# A nanobody against the strands and loops of a PqqD family protein

The site on this target, a PqqD family protein from Nocardioides, poses a problem of mixed chemistry. Its strands carry valines and a leucine, which gain from being shielded from water, while the charged side chains nearby are costly to bury without a partner.

The target sequence, possibly a single domain: MTDSGSSAAGVEPDDRAGAGGPADAGTAVWRRATSTAYVESADESDQRVVVLDLDHLELPPYVFEGSAAQIWGCIDGDRTVAEIVHDLAEAFEVPDDVVGPDVREFVDRLRDLGLIVADDVS

The starting nanobody: EVQLVESGGGVVQPGGSLRLSCAASGSISNFIFLAWYRQAPGKQRELVALINLYGDIDSADSVKGRFTISRVNAKDTVYLQMNSLRPEDTALYYCYMFDESDGGYRAYWGQGTLVTVSS

This is the structural model for those sequences.
Amino acid sequence: MTDSGSSAAGVEPDDRAGAGGPADAGTAVWRRATSTAYVESADESDQRVVVLDLDHLELPPYVFEGSAAQIWGCIDGDRTVAEIVHDLAEAFEVPDDVVGPDVREFVDRLRDLGLIVADDVS
Amino acid sequence: EVQLVESGGGVVQPGGSLRLSCAASGSISNFIFLAWYRQAPGKQRELVALINLYGDIDSADSVKGRFTISRVNAKDTVYLQMNSLRPEDTALYYCYMFDESDGGYRAYWGQGTLVTVSS
């Protein structure tokens, strides 16, 4: 449930299970970076989002489809990764641990790309 | 292929206003992103404001409350209304448009229009 978001120097997932800080990926609230613009498909039968990194215009836009688009839609500045996993698992009528690894992996990728940031309320 | 032509730049005193226009050579009604960027001498190009297909706006913090982007699809034109101009707004302003087309996505840039804010 709490996977450590501190994958920088010297922090491992089993550490994250016990210790969560404000920036811990498992307990952080995530929002889309201010450096992104996006357009979600209006057609509900065709779940797709186009995301533009405003700071790296040399890169093509990202196109997320299906579950990736749904995960993007959940990154609203109000939910932790665990809450996103739970909401998607409920919508798909499966246990949280069926979707959890894929959600965490995608969120980590979005963070590494700079498309999302932890919303650190200080 | 779409071409973009900016206009409306010029010399203005601090506190003044200008309106930039970017006219497209084709329809913009389905363009996903329309934006203004600027580049001052010796600086990196930066976003000023962006408006998407649904009218959602992203603006740089440095211009919020002073600059307003708008699109008028019937004129195939995007505008930047610049109020309360400051010397640090001096830059070459570029229009950017991003379109989805069959088989891919295309980005278009204008040549730029110069805005100089000086007393």

Numbering runs sequentially along each chain and follows no antibody scheme. All structures and effects on binding here are computed, not measured. Each trial mutates the incumbent, the best design so far, and is compared with it.

## Side chains of CDR2 and CDR3

Trial 1 puts leucine in place of the binder's Tyr54, in CDR2. The starting design has no reliable placement on the target, so the tyrosine has no assignable contacts. The mutation is predicted to weaken binding. The placement stays uncertain, leaving no structural explanation.

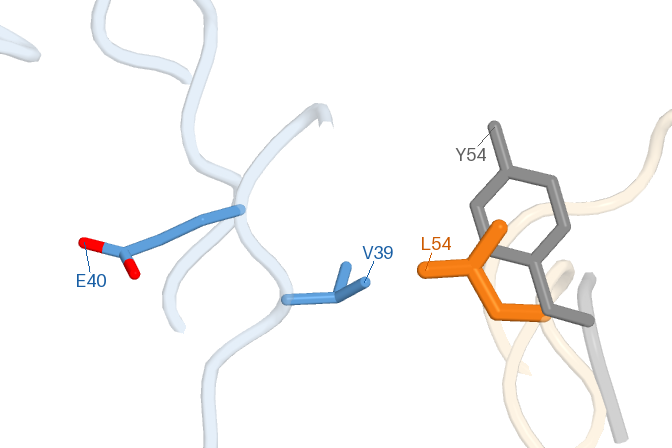
Leucine (orange) in place of the binder's Tyr54 (gray), with target Val39 and Glu40 (blue) and the old binder laid onto the new pose. Only one of the repeated predictions is pictured each time, with dashes for its possible hydrogen bonds; the discussion ignores those that don't recur across predictions.

Trial 2 tries tryptophan in place of the binder's Phe98, in CDR3, whose partners are likewise unknown. Predicted binding weakens. The larger ring brings no dependable pose, and the start remains the incumbent.

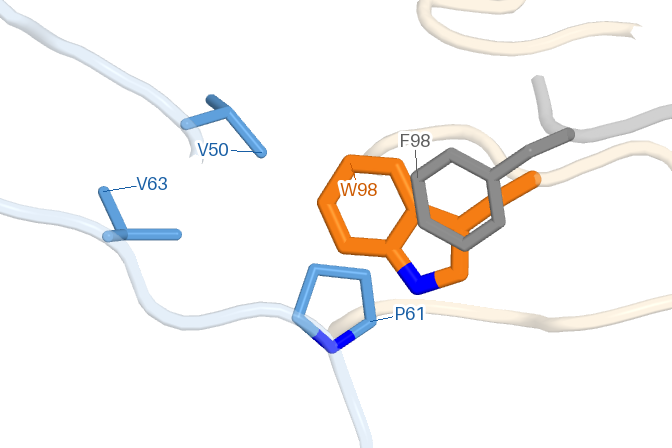
Tryptophan in place of the binder's Phe98, with target Val50, Pro61 and Val63.

Trial 3 pairs tryptophan in place of the binder's Tyr54 with threonine in place of its Tyr105, in CDR3; neither tyrosine has established contacts. Together they are predicted to weaken binding. With the docking still unresolved, neither can be singled out.

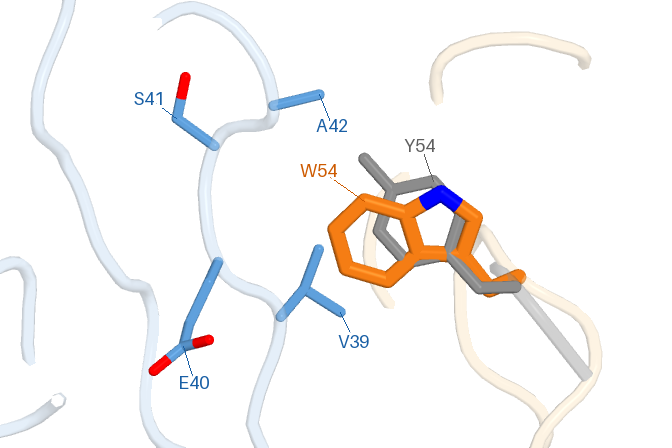
Tryptophan in place of the binder's Tyr54, with target Val39, Glu40, Ser41 and Ala42.

Trial 4 puts leucine in place of Tyr96 and methionine in place of Tyr105, both in the binder's CDR3 and without known partners. Weaker binding is predicted, again with no trustworthy pose to interpret. Both tyrosines stay.

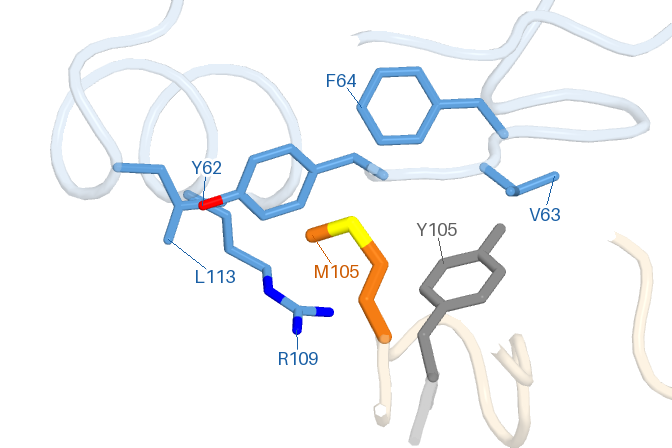
Methionine in place of the binder's Tyr105, with target Tyr62, Val63 and Phe64 and the old binder laid onto the new pose.

## Along CDR2

Trial 5 introduces serine in place of the binder's Leu53, which also has no defined contacts. This is predicted to strengthen binding, and the variant becomes the incumbent. A credible pose emerges, but the serine only grazes target Val39, so its own contacts do not explain the gain.

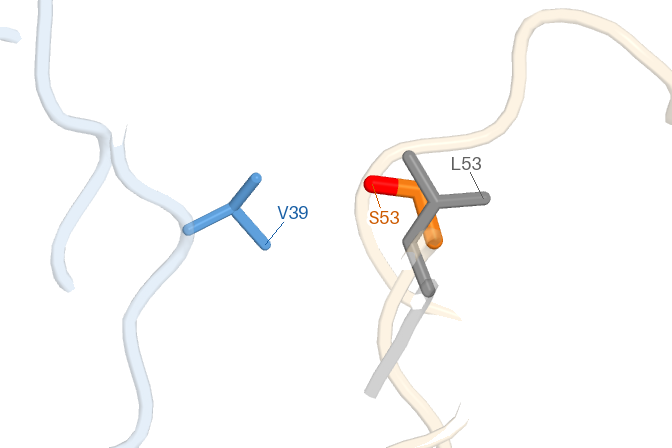
Serine in place of the binder's Leu53, with target Val39.

Trial 6 reverses a charge, with lysine in place of the binder's Asp58, which brushes target Thr36, Ala37 and Leu54. Predicted binding strengthens, and the lysine is carried forward. It hydrogen-bonds to the backbone of target Thr34 and Thr36. Elsewhere, the binder's Trp109 meets target Leu57, and its Tyr105 stops packing against target Arg48. Lysine probably helps because it can donate hydrogen bonds to backbone carbonyls, which aspartate cannot.

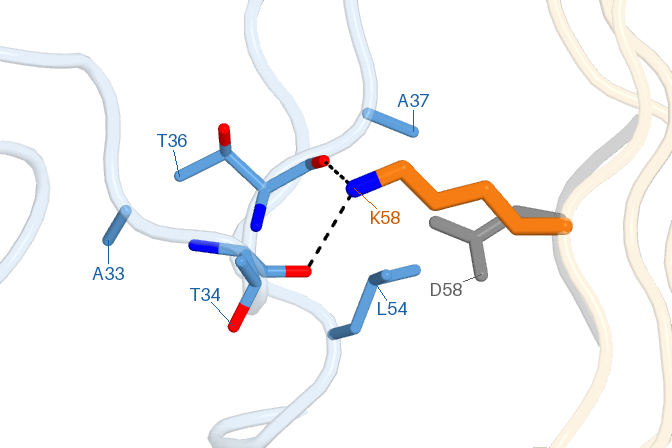
Lysine in place of the binder's Asp58, with target Thr34, Thr36, Ala37 and Leu54.

Trial 7 combines glycine in place of the binder's Asn52 with tryptophan in place of its Phe98. The asparagine hydrogen-bonds to the backbone of target Tyr38 and rests on Val39, while the phenylalanine lies against target Val50 and Pro61. The pair is predicted to weaken binding greatly, and the pose becomes unreliable. The lost hydrogen bond, a looser loop or the bulkier ring could each be responsible.

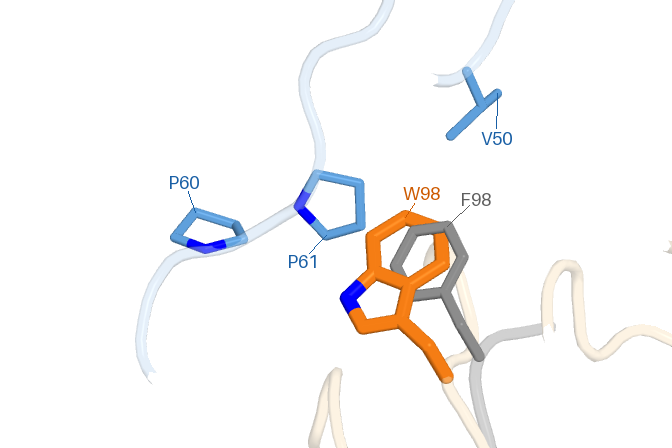
Tryptophan in place of the binder's Phe98, with target Val50, Pro60 and Pro61.

## The face around target Val50, Leu52 and Leu57

Trial 8 tests leucine in place of the binder's Phe98, which covers target Val50 and Pro61. Predicted binding is essentially unchanged, so phenylalanine stays. The leucine keeps only target Pro61. The binder's Tyr96 gains target Leu52 and Leu57, while its Phe33 loses target Val50; these and other exchanges seem to cancel.

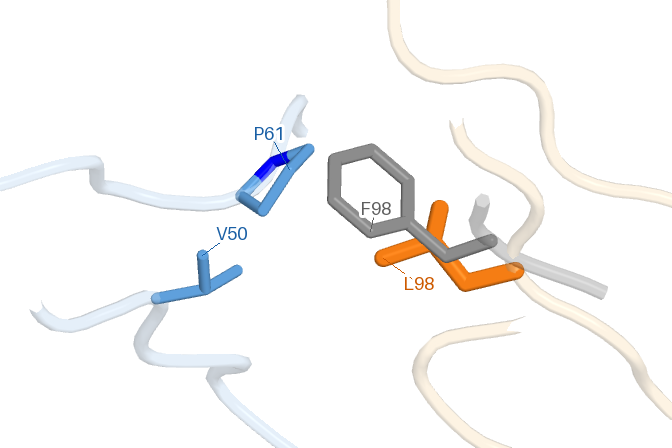
Leucine in place of the binder's Phe98, with target Val50 and Pro61.

Trial 9 puts methionine in place of the binder's Phe33, in CDR1, and isoleucine in place of its Tyr96. The phenylalanine spans target Ala37, Tyr38, Val39, Val50 and Leu52, whereas the tyrosine only skims target Leu52 and Pro61. The prediction is stronger binding, and both mutations join the incumbent. The pose shifts: methionine sits on target Ala37 and Val39, and isoleucine on target Leu57. In the binder's framework, Tyr37 reaches target Leu54 and Gln44 hydrogen-bonds to target Asp55. Slimmer side chains may let the surfaces settle together, though the credit belongs to the pair.

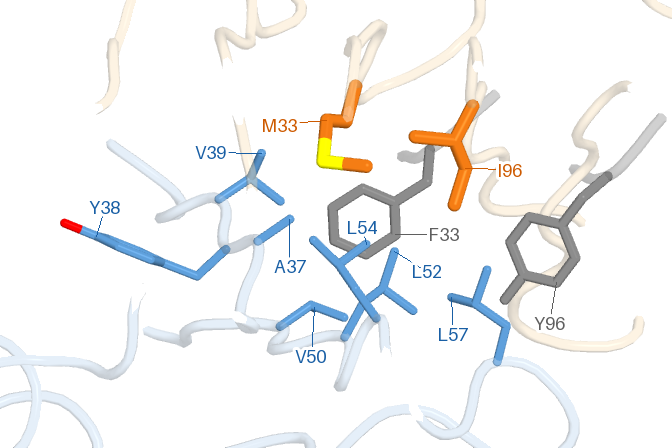
Methionine in place of the binder's Phe33 and isoleucine in place of its Tyr96, with target Ala37, Val39, Val50, Leu52 and Leu57.

Trial 10 places alanine where the binder's Ile96 presses on target Leu57. Binding is predicted to weaken sharply, and no dependable pose remains. A methyl group is probably too short to fill the space against that leucine.

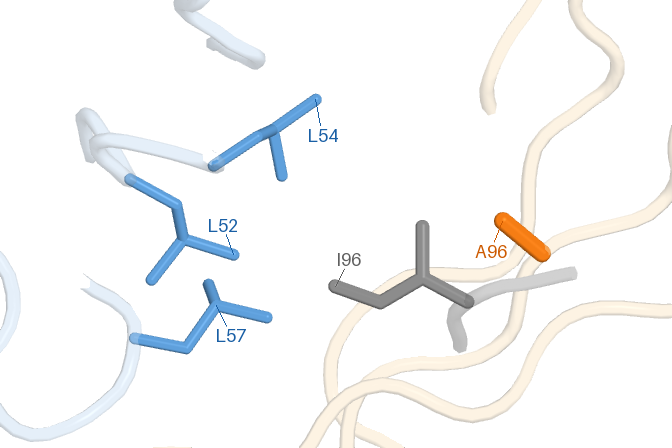
Alanine in place of the binder's Ile96, with target Leu52, Leu54 and Leu57.

Trial 11 removes a hydroxyl, with phenylalanine in place of the binder's Tyr105. The tyrosine hydrogen-bonds to target Arg48 and lies across Val50, Pro61 and Val63. The mutation is predicted to weaken binding greatly. The new ring touches target Arg48, Val50 and Val63 but loses the hydrogen bond and Pro61. The hydroxyl likely both partners the arginine and positions the ring.

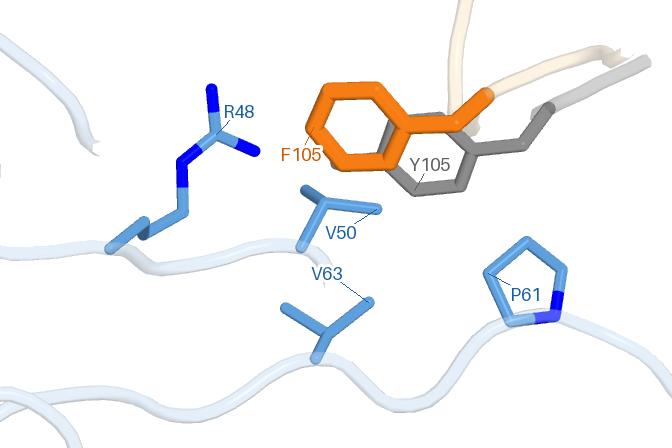
Phenylalanine in place of the binder's Tyr105, with target Arg48, Val50, Pro61 and Val63.

Trial 12 returns to leucine in place of the binder's Phe98, which now contacts target Val50, Leu52 and Pro61. In this setting it is predicted to strengthen binding, and it is kept. The leucine holds only target Val50, but the binder's Met33 and Ala107 both reach target Leu52. Removing the rigid ring may let these neighbors close in, a benefit not seen before positions 33 and 96 changed.

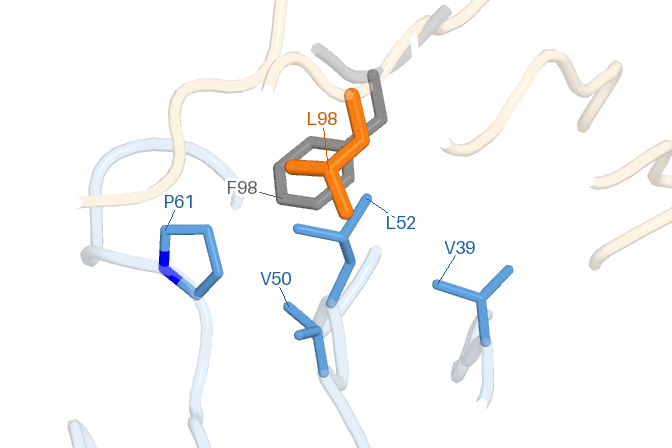
Leucine in place of the binder's Phe98, with target Val39, Val50, Leu52 and Pro61.

## The strand face and its rim

Trial 13 puts aspartate in place of the binder's Tyr54, which rests on target Ala42, and tryptophan in place of its Leu98, which rests on target Val50. Much weaker binding is predicted. Aspartate hardly reaches the alanine, while tryptophan spreads over target Val50, Val51, Leu52 and Pro61. The binder's Met33 and Ala107 lose target Leu52, and its Lys58 loses a hydrogen bond to the backbone of target Tyr38. Crowding by tryptophan is plausible, but a negative charge near target Glu40 could also contribute.

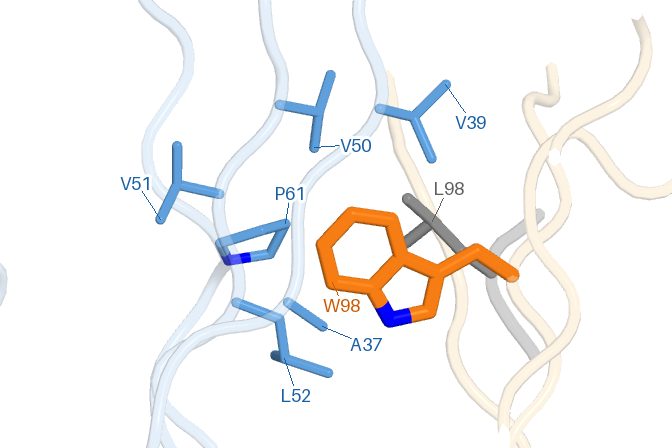
Tryptophan in place of the binder's Leu98, with target Val50, Val51, Leu52 and Pro61.

Trial 14 restores leucine in place of the binder's Ser53, which has no lasting target contact. Predicted binding stays about level, and serine is retained. Leucine finds no steady partner either, and the binder's Ala107 slips off target Leu52. Serine's earlier advantage apparently depended on the starting background.

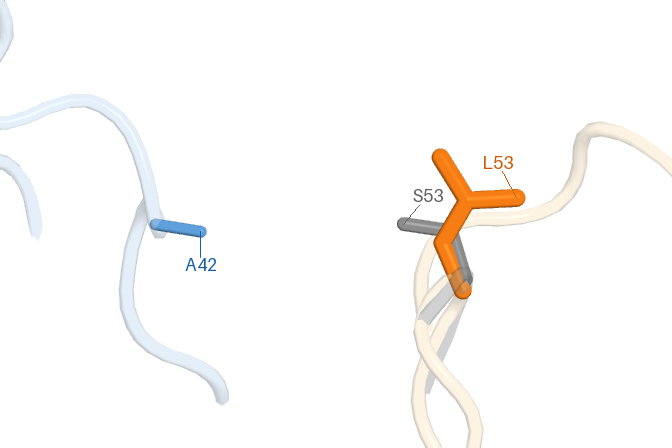
Leucine in place of the binder's Ser53, with target Ala42.

Trial 15 tries methionine in place of the binder's Leu98, which sits against target Val50. No appreciable change in binding is predicted, so leucine stays. Methionine extends across target Val50, Leu52 and Pro61, as phenylalanine did, which suggests that an adaptable shape matters more here than breadth of contact.

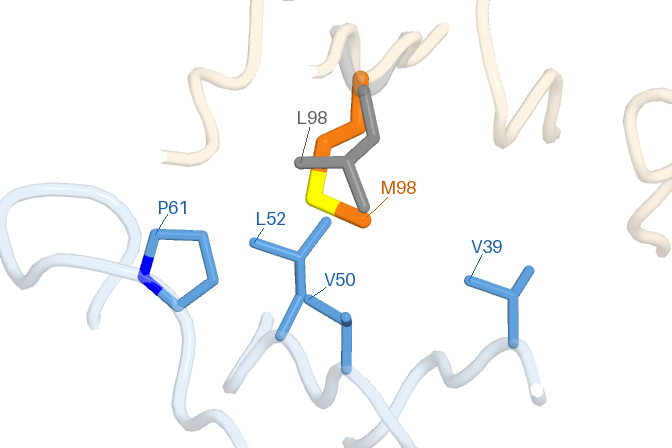
Methionine in place of the binder's Leu98, with target Val39, Val50, Leu52 and Pro61.

Trial 16 puts serine in place of the binder's Met33, which lies on target Ala37, Val39 and Leu52. This is predicted to weaken binding severely. The nanobody adopts a different pose, with the serine just brushing target Val98. A short polar side chain presumably cannot cover the patch that held the methionine.

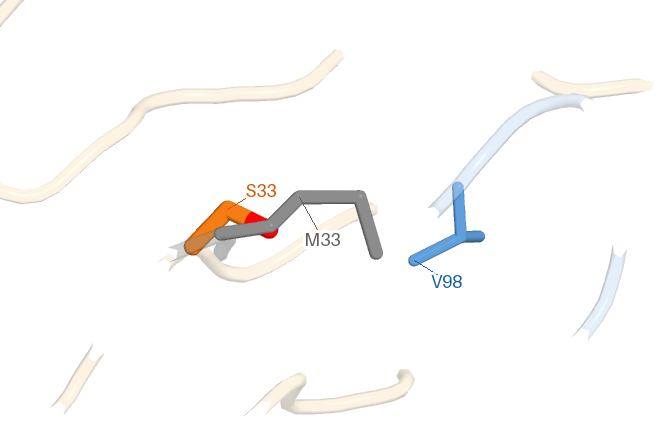
Serine in place of the binder's Met33, with target Val98 and the old binder laid onto the new pose.

Trial 17 joins serine in place of the binder's Tyr54 with glutamate in place of its Ala107; the old residues touch target Ala42 and Leu52, respectively. Predicted binding weakens greatly, and the pose shifts. Serine has no stable partner, and glutamate only skirts target Leu52, Leu57, Leu59 and Pro61. The binder's Tyr37 loses target Leu57, and its Lys58 loses the bond to target Tyr38. A charge among leucines is a likely liability, but its effect cannot be separated from the loss of the tyrosine.

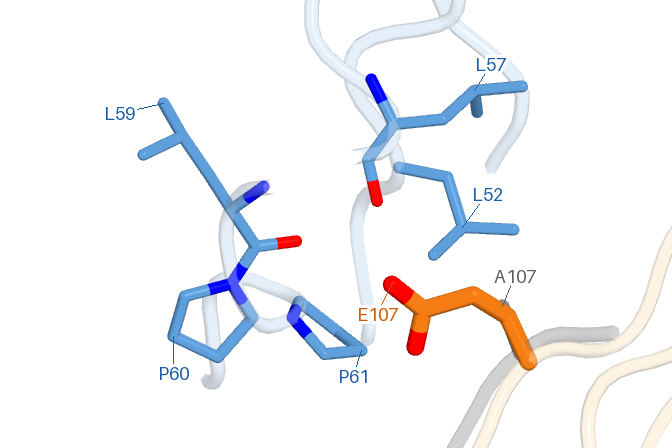
Glutamate in place of the binder's Ala107, with target Leu52, Leu57, Leu59 and Pro61.

Trial 18 introduces tryptophan in place of the binder's Lys58. The lysine packs against target Tyr38, hydrogen-bonds to its backbone and forms a salt bridge with target Glu40. The mutation is predicted to weaken binding. Tryptophan makes no sustained contact, although the binder's Leu47 gains target Leu54. Like aspartate, it lacks the long, positively charged arm that seems to suit this edge.

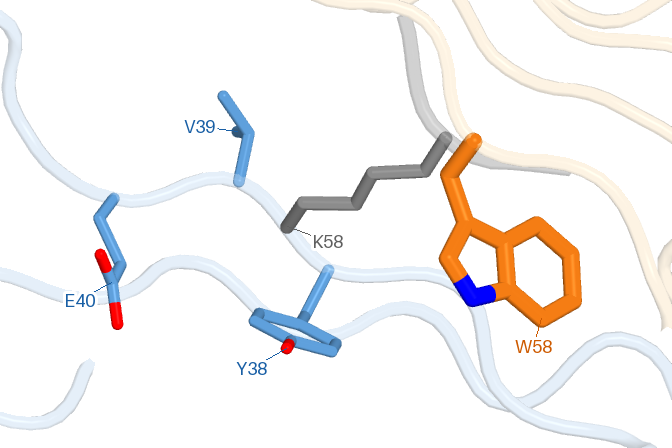
Tryptophan in place of the binder's Lys58, with target Tyr38, Val39 and Glu40.

## The complete interface

The best design is the incumbent from trial 12, carrying Met33, Ser53, Lys58, Ile96 and Leu98. It is predicted to bind far more strongly than the start, with a confidently modelled interface.

Its sequence: EVQLVESGGGVVQPGGSLRLSCAASGSISNFIMLAWYRQAPGKQRELVALINSYGDIKSADSVKGRFTISRVNAKDTVYLQMNSLRPEDTALYYCIMLDESDGGYRAYWGQGTLVTVSS

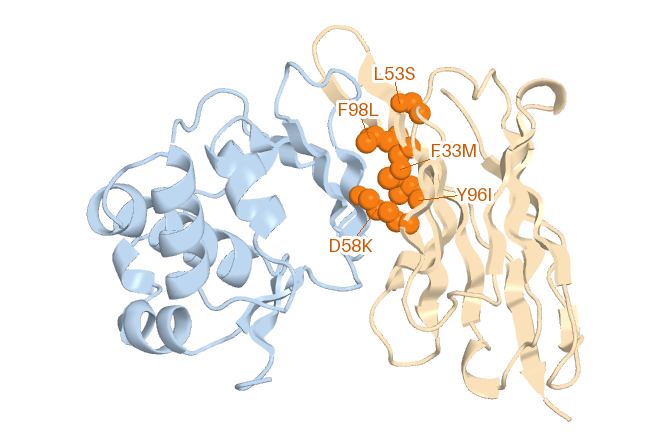
The whole final complex, with the target pale blue, the binder pale orange and the side chains that differ from the start as orange spheres.

## What this target wants from a binder

The predictions favor medium-sized, nonaromatic hydrophobic side chains at the center. The binder's Met33 covers target Ala37, Val39 and Leu52, its Ile96 meets target Leu52 and Leu57, and leucine or methionine at its position 98 covers target Val50. The binder's small Ala107 also fits against target Leu52.

At the edges, they favor specific polar partners: the binder's Lys58 for target Tyr38 and Glu40, and its Tyr105, hydroxyl included, for target Arg48. The binder's Glu100 also forms a salt bridge with that arginine, and its framework residues Tyr37, Gln44, Arg45 and Trp109 hold the target loop bearing Leu54, Asp55 and Leu57, though none of these was mutated.

On the binder, the predictions argue against shrinking position 33 to serine or 96 to alanine, and against tryptophan at 58 or 98. Replacing Tyr54 and putting glutamate at 107 also look unfavorable, although that evidence comes mostly from paired mutations.